# Mutating a nanobody against an Acidiphilium endonuclease

The surface this nanobody came to cover, on an endonuclease from an unclassified Acidiphilium, combined a helical stretch, a short strand and several loops. The helical part ran from a cluster of arginines into alanines and other aliphatic residues, while the strand and loops carried charges of both signs.

The target, possibly a single domain of the enzyme: MLAQRLRTAAGELDLVVADRTTLVFVEVKARNALRSAIESVAPRQRRRLVAAAAIVLAGQPDWGRAETRFDVVLLVGDDVHAIRDAFRADDP

The starting nanobody, 123 residues long: QVQLVETGGGLVQAGGSLRLSCAASGSTSNIYFMGWFRQAPGKEREFVATIQYDWDDDYYADSVKGRFTISRDNGKNMVYLQMHSLKPEDTAIYYCAALAHRPGGPRGLKLYWGQGTQVTVSS

Modelled complex:
């Protein structure tokens, strides 16, 4: 784990993790129902996360990897649902 | 590969204004973010302002809010930083940055940097 609750000018990043090849920005969302949680990842939220990631990479050049990924972890009641590669920087 | 060239730096009196420009060239079709950072002597490089390329969402460091405005030119990979009410503490090398794909695939992201332009604010 590289960071948690990392503040940027584009807002807070919940988790930043990496292995040898991949840097992952993880957004954690708590919802009452899975459908509601899926619908809450709005385009403006995605854009914010990309901007925050860029700010972090500028300040932490050693965190760069060959791949960058954005994951979502959904907390629905007591259940945890991981959505790997939930969106891409080039999504419309 | 993305290349960035900054222009518009210079010497200005406190309270004055400057406009910085950044031109992106090369593999620019997948630029998602362009923005400005600055580095004062003896300090770490710090974030100034950014604009999200397709949606005009912008963000500013607290130290420049209300004084600086970032904008872009439609369809031209150009980003501008309009600076007003300049203070001596704004003195720094200003760097343009762009977030784009690494060469070789859409999964990797890299932040590309220009060479910087000096802004000096005298009292």
């Amino acid at each position: 784990m590289l960071a948690q609750r990392l503040r940027t000018a584009a807002g807070e990043l919940d988790l930043v993790v990496a292995d040898r090849t991949t840097l992952v920005f993880v957004e954690v969302k708590a919802r009452n129902a899975l459908r509601s949680a899926i619908e809450s990842v709005a385009p403006r939220q995605r854009r914010r996360l990309v901007a925050a990631a860029a700010i972090v990479l500028a300040g932490q050049p050693d965190w760069g990897r060959a791949e960058t990924r954005f994951d979502v972890v959904l907390l629905v009641g007591d259940d945890v649902h991981a959505i790997r590669d939930a969106f891409r920087a080039d999504d419309p | 590969q993305v290349q960035l060239v900054e222009t518009g730096g210079g010497l200005v009196q406190a309270g004055g204004s400057l406009r910085l420009s950044c031109a992106a060239s090369g593999s620019t079709s997948n630029i998602y973010f362009m923005g400005w950072f600055r580095q004062a002597p003896g300090k770490e490089r710090e974030f100034v302002a950014t604009i999200q390329y397709d949606w005009d969402d912008d963000y500013y460091a607290d130290s420049v809010k209300g004084r600086f405005t970032i904008s872009r030119d439609n369809g031209k990979n150009m980003v501008y930083l309009q600076m007003h009410s300049l203070k001596p503490e704004d003195t720094a090398i200003y760097y343009c940055a762009a977030l784009a794909h690494r060469p070789g695939g859409p999964r990797g992201l890299k932040l590309y940097w220009g060479q910087g332009t000096q802004v000096t604010v005298s009292s």

All structures and outcomes here were computed, with predicted complexes judged at their interface, and nothing was measured. Residues are numbered sequentially along each chain, without an antibody numbering scheme. A script chose the mutations, all in the binder, and each candidate was built on and compared with the incumbent, the best design so far. The first incumbent was the starting nanobody, which could not be placed reliably on the target.

1. Q52F+P103R+R107D, one mutation in CDR2 and two in CDR3, was predicted to be deleterious. The candidate added an aromatic ring and rearranged the charges of CDR3. Neither it nor its parent settled into a credible pose, so no contacts could explain the difference.

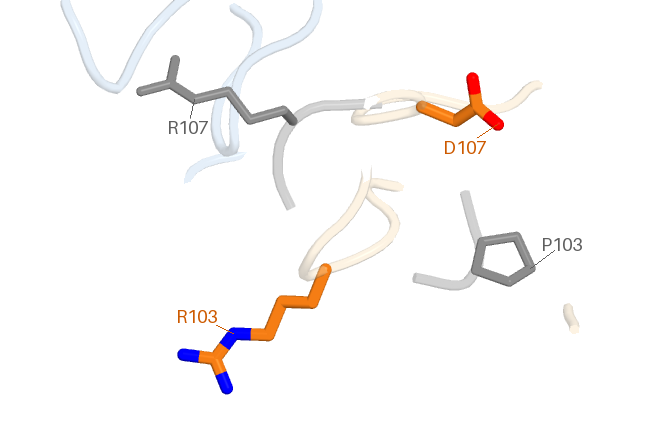
R107D and P103R with the old binder laid onto the new pose, old side chains gray and new ones orange; target residues, blue in these close-ups, are too distant to appear. Only one of the repeated predictions is pictured each time, with dashes for its possible hydrogen bonds; the text counts only contacts that most of the models share.

2. Q52F alone, in CDR2, gave a predicted loss. Phenylalanine replaced a flexible, hydrogen-bonding amide with a rigid ring, but the binder's placement remained too uncertain to say what that ring met.

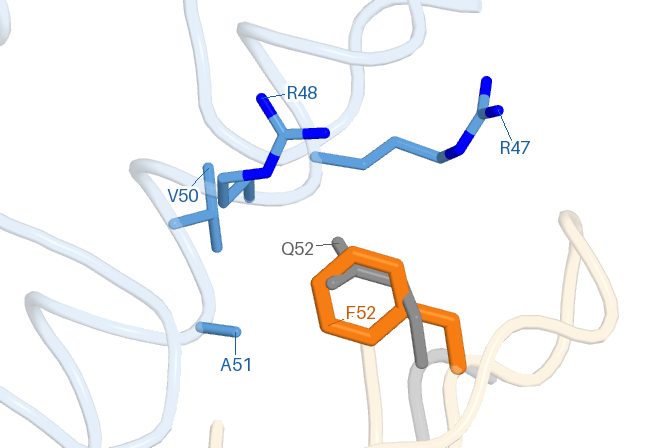
Q52F with target residues R47, R48, V50 and A51.

3. With P103R alone, in CDR3, the modelled interface deteriorated. Exchanging proline for arginine loosens a backbone and adds positive charge, though without a dependable pose neither effect could be blamed. The starting sequence remained the incumbent.

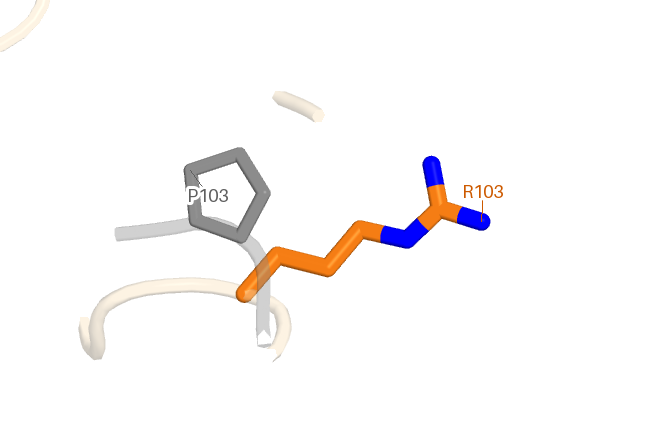
P103R, with no target residue near enough to be drawn.

4. G108R, also in CDR3, was predicted to be beneficial, and the candidate became the incumbent. The binder now took up a defined position on the target, yet the new arginine only grazed the target's A66. So faint a contact hardly explained the gain. Replacing a flexible glycine may instead have restricted the loop to a more suitable shape.

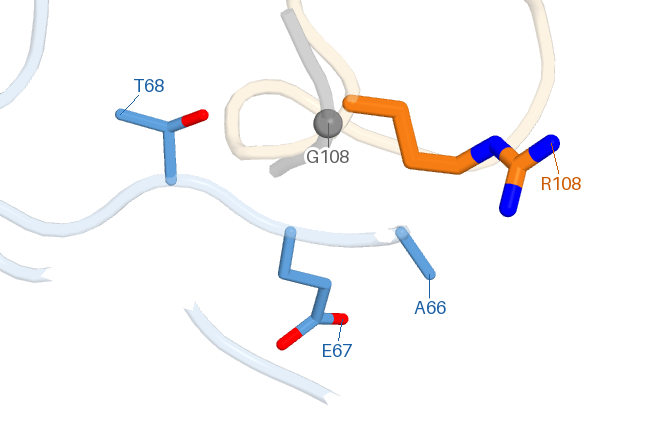
G108R with target residues A66, E67 and T68.

5. Q52F, tried on this new background, was predicted to destabilize the complex. The incumbent's CDR2 glutamine had rested against the target's R47 and hydrogen-bonded to its backbone. With phenylalanine, the pose became uncertain again. The ring could not supply that bond and may have been too bulky so near the helix.

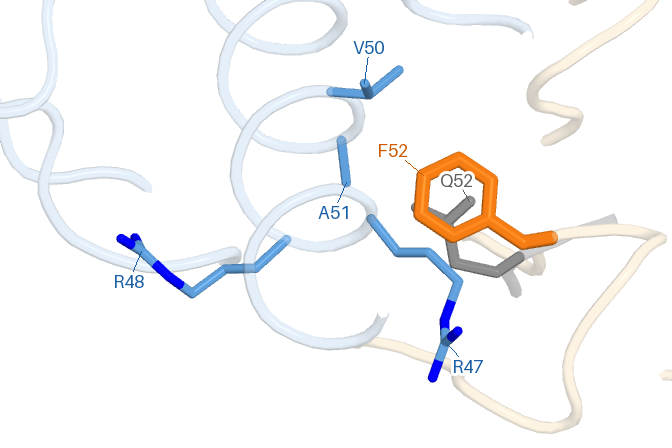
Q52F beside the target's R47, R48, V50 and A51.

6. Y32H, in CDR1, was predicted to be neutral. Histidine lay against the target's A89 and D90 just as tyrosine had, suggesting that a smaller ring could cover this loop about equally well. The incumbent kept its tyrosine.

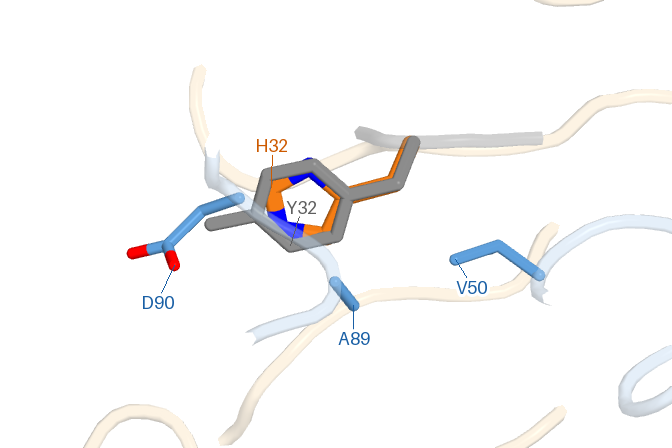
Y32H with target residues V50, A89 and D90.

7. Q52Y+W55Y+L99V, spanning CDR2 and CDR3, brought a large predicted loss, and no reliable pose survived. In the incumbent, Q52 had bonded to the backbone of the target's R47, L99 had packed against the target's A54, and W55 had made no persistent contact. Another ring at position 52 and a shorter side chain at 99 were both plausible causes, but their effects could not be separated.

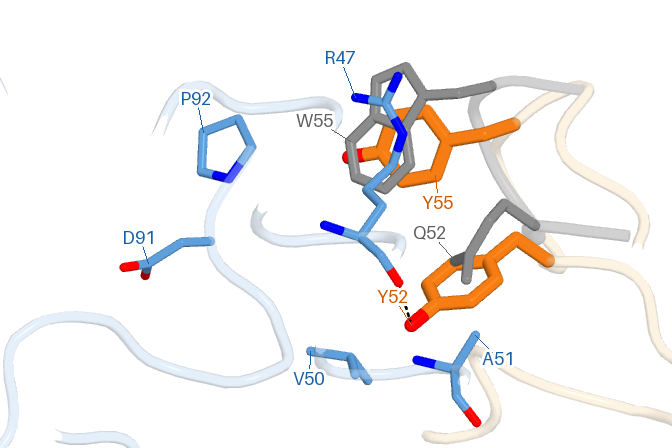
Q52Y and W55Y with target residues R47, V50, A51, D91 and P92.

8. M34L, in CDR1, was predicted to stabilize the complex and was carried forward. Neither methionine nor leucine touched the target consistently, so contacts offered no explanation. This position usually points into the nanobody's core, where leucine may have supported the loop differently.

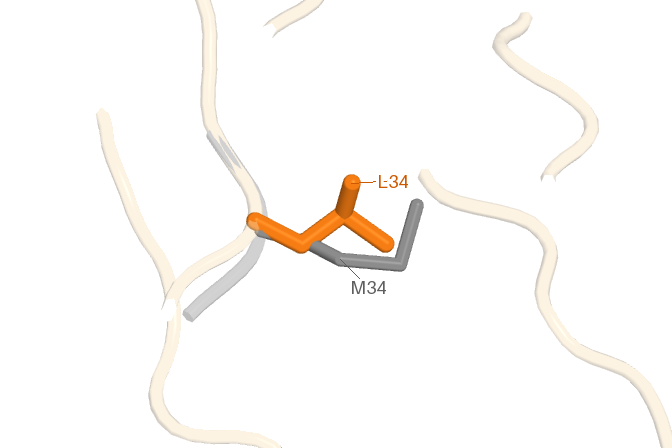
M34L, with no target residue within drawing range.

9. Under F33T+R107G, in CDR1 and CDR3, the modelled interface deteriorated sharply, and the binder could no longer be placed with confidence. F33 had covered the target's A51, A54 and I55. R107 had lain along the target's E67, T68 and R69, forming salt bridges with E67 and D85 and a backbone-to-backbone hydrogen bond with T68. The candidate thus gave up a hydrophobic contact and a charged anchor together, and either could have mattered.

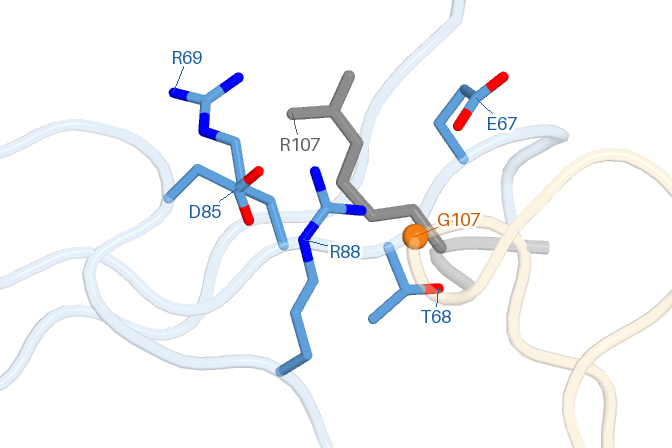
R107G with target residues E67, T68, R69, D85 and R88.

10. F33V+Q52N, shortening one side chain each in CDR1 and CDR2, yielded a predicted gain and became the incumbent. Valine sat on the target's V50 and A54, where phenylalanine had covered A51, A54 and I55. Asparagine hydrogen-bonded to the backbone of the target's R47, which glutamine had by then only been brushing. The binder's D57 shifted its packing from R44 to R47, its Y59 reached A51 and its P106 reached D90, while its R107 slipped off R69. Smaller residues may have let the helix seat more closely, though neither mutation could be credited alone.

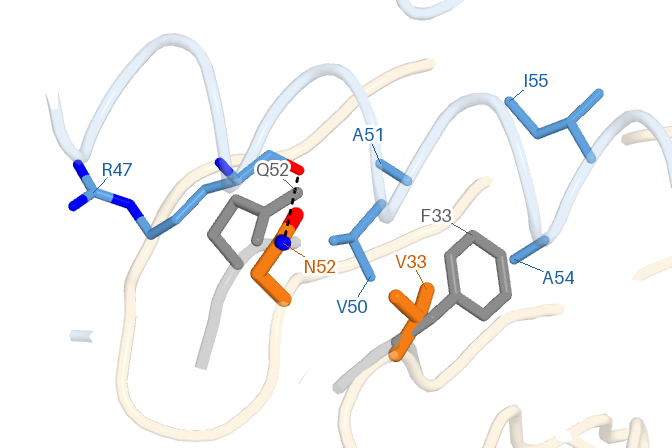
F33V and Q52N with target residues R47, V50, A51, A54 and I55.

11. Y32L+D56P+A100V, one mutation in each CDR, left the modelled interface essentially unchanged and was not kept. Leucine retained tyrosine's contacts with the target's A89 and D90, and positions 56 and 100 had no lasting contact before or after. In CDR3, H101 gained a hydrogen bond to the target's D90 and R107 packed against T68 and R69, while P106 left D90. These shifts brought no net advantage.

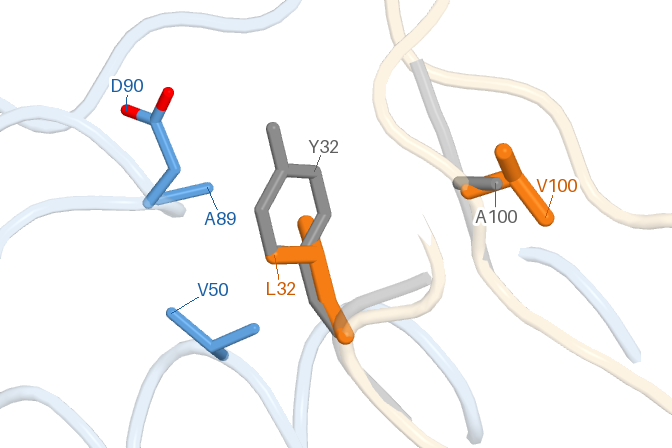
Y32L and A100V with target residues V50, A89 and D90.

12. R107D alone, in CDR3, was predicted to be deleterious. The backbone hydrogen bond to the target's T68 survived, as it needed no particular side chain. However, the salt bridges to the target's E67 and D85 vanished, and aspartate put a negative charge next to E67. Trading attraction for repulsion was the likely cost.

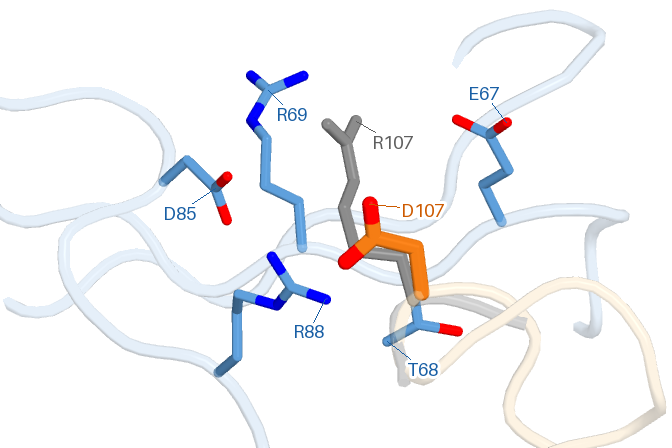
R107D with target residues E67, T68, R69, D85 and R88.

13. L99T, at the base of CDR3, was predicted to destabilize the complex severely. Threonine still touched the target's A54, as leucine had, but the binder's L111 lost its hold on the target's L57. A shorter, partly polar side chain probably filled this hydrophobic patch poorly and gave its neighbor less support.

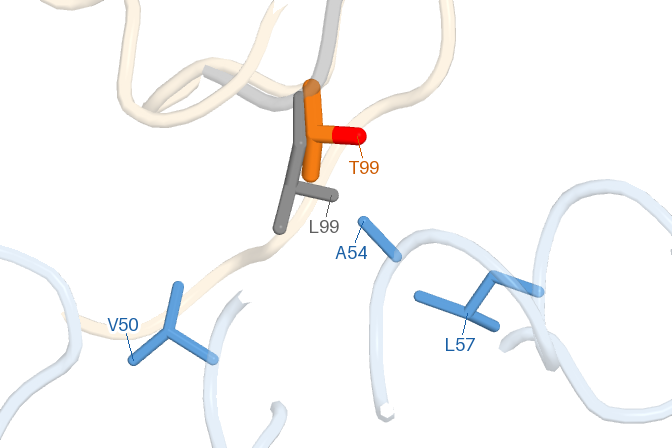
L99T with target residues V50, A54 and L57.

14. N52Q+W55Q+P106K, in CDR2 and CDR3, produced a predicted loss. Q52 kept the backbone hydrogen bond to the target's R47 and packed against that residue, while Q55 replaced tryptophan's contact with it. K106 formed a salt bridge with the target's D90 but lacked proline's contact with R88. The new charge pair may not have repaid the loss of a broad ring and a rigid proline, although no single mutation could be blamed.

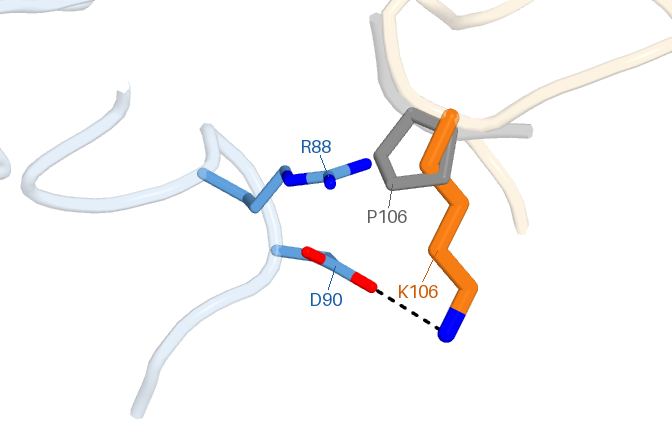
P106K with target residues R88 and D90.

15. Y32F, which removed only a hydroxyl from CDR1, was predicted to be deleterious. The ring still lay on the target's A89 and D90. Elsewhere, the binder's N52 gained packing against R47 and its R107 against R69, while its P106 left D90. These small rearrangements did not clearly explain the loss, especially as leucine, which also lacks a hydroxyl, had been tolerated in combination.

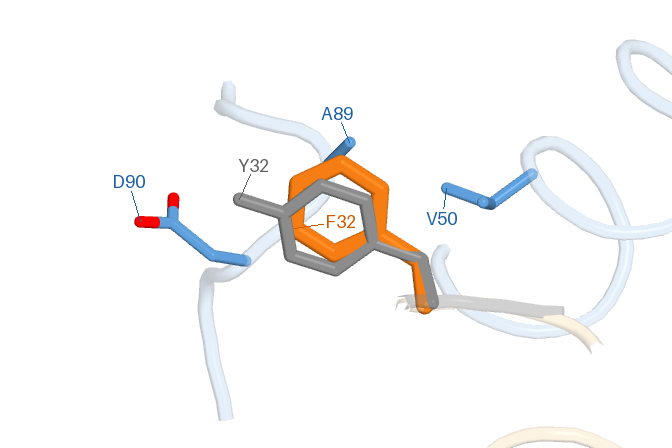
Y32F with target residues V50, A89 and D90.

16. W55D+L109T, in CDR2 and CDR3, led to a large predicted loss. D55 stayed against the target's R47 and formed a salt bridge with it, but the binder's D57 lost its own bridge and packing there, so one partner seemingly displaced another. Leucine at 109 had packed against the target's T68 and A89, whereas threonine only skimmed T68. The binder's P106 also left D90, and new contacts from its H101 to D90 and its R102 to A66 did not compensate. Either mutation may have driven the decline.

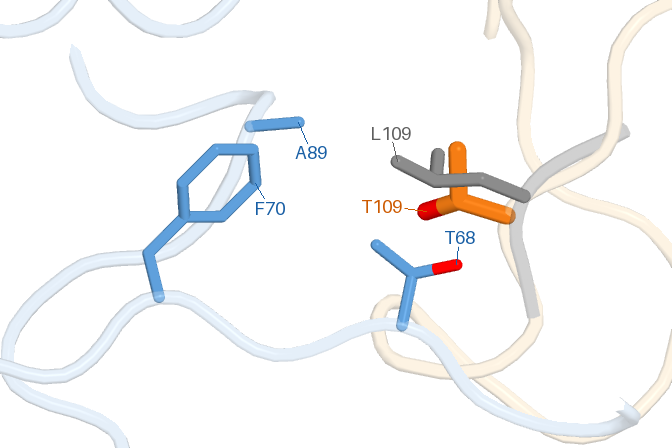
L109T with target residues T68, F70 and A89.

17. R108F, in CDR3, was predicted to be neutral, and arginine stayed. Phenylalanine packed against the target's E67, where arginine had only grazed A66 and E67, while the binder's R107 lost its salt bridge to D85. That such different side chains performed alike suggested that the earlier gain owed more to replacing glycine than to adding charge.

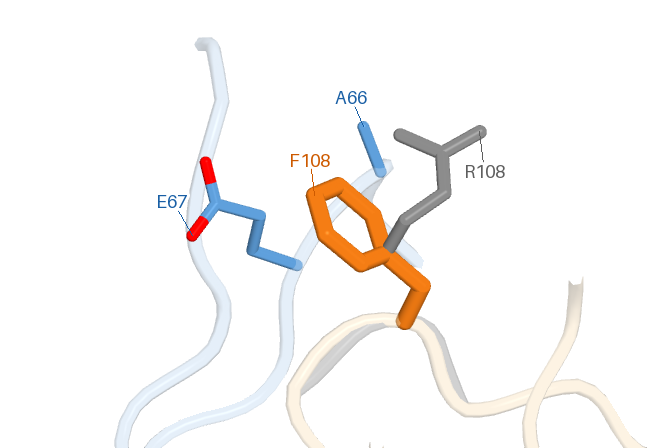
R108F with target residues A66 and E67.

18. With Y32I+D54R+L111V, touching all three CDRs, the modelled interface improved, and the candidate became the incumbent. Isoleucine kept the target's A89 but released D90, which the binder's H101 now packed against and hydrogen-bonded to. Valine preserved leucine's contacts with the target's L57 and A58, and binder position 54 had no regular contact in either form. R107 regained the target's R69, while V33 left V50, P106 left D90 and N52 lost its bond to R47. A smaller residue at 32 may have made room for H101, but the gain belonged to the three mutations together.

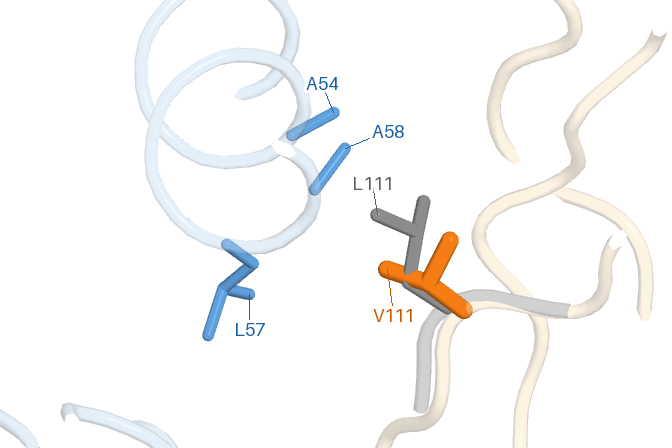
L111V with target residues A54, L57 and A58.

19. R107D, repeated in CDR3 of this incumbent, gave a predicted loss. Aspartate kept the backbone bond to the target's T68 and still touched E67, but lost the packing against R69 and replaced the salt bridges to E67 and D85 with like-charge encounters. Removing arginine's unfavorable proximity to the target's R88 was evidently too little compensation.

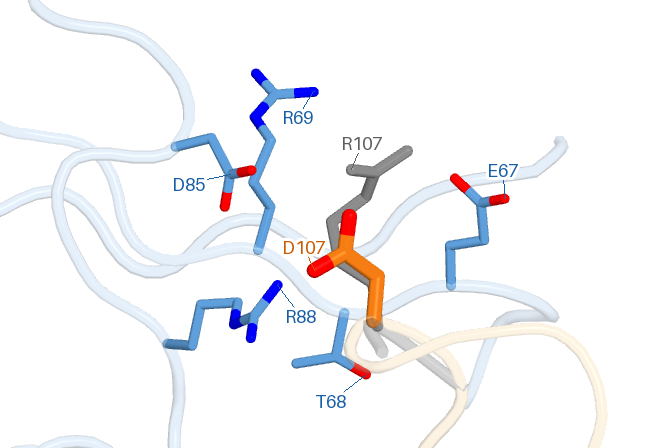
R107D among the target's E67, T68, R69, D85 and R88.

Candidate 18 was the best design overall, carrying Y32I+F33V+M34L+Q52N+D54R+G108R+L111V. It was predicted to be far better than the start and had a confidently modelled interface.

Its sequence: QVQLVETGGGLVQAGGSLRLSCAASGSTSNIIVLGWFRQAPGKEREFVATINYRWDDDYYADSVKGRFTISRDNGKNMVYLQMHSLKPEDTAIYYCAALAHRPGGPRRLKVYWGQGTQVTVSS

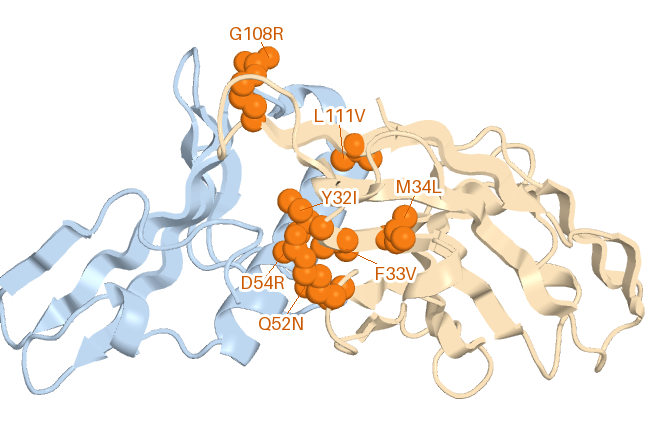
The final complex, with the target pale blue, the binder pale orange and side chains that differ from the start shown as orange spheres.

On the target's helical face, the predictions favored hydrophobic cover. The binder's V33 and L99 met A54, and its V111 met L57 and A58. Framework residues F37 and W113 added to the cover of A58, while F47 and CDR2's T50 lay on I55. Valine served at binder positions 33 and 111, whereas position 99 did best with its leucine. Toward the arginine-rich end, the binder's D57 paired with R44 and R47, its W55 packed against R47 and P92, and its Y59 spanned A9, A10, R48 and A51.

Along the target's strand and neighboring loops, the clearest predicted preference was for arginine at binder position 107, bridging E67 and D85 while its backbone bonded to T68. Around it, the binder's L109 covered T68, P106 met R88, H101 bonded to D90 and I32 rested on A89, though several of these were never tested singly. Less directly, the models favored leucine at 34, an amide at 52 and something larger than glycine at 108.

The predictions argued against an acid at binder position 107, an aromatic ring at 52, threonine at 99 and phenylalanine at 32. They also gave little reason to chase extra salt bridges, since both candidates that introduced one at the expense of existing packing fared worse.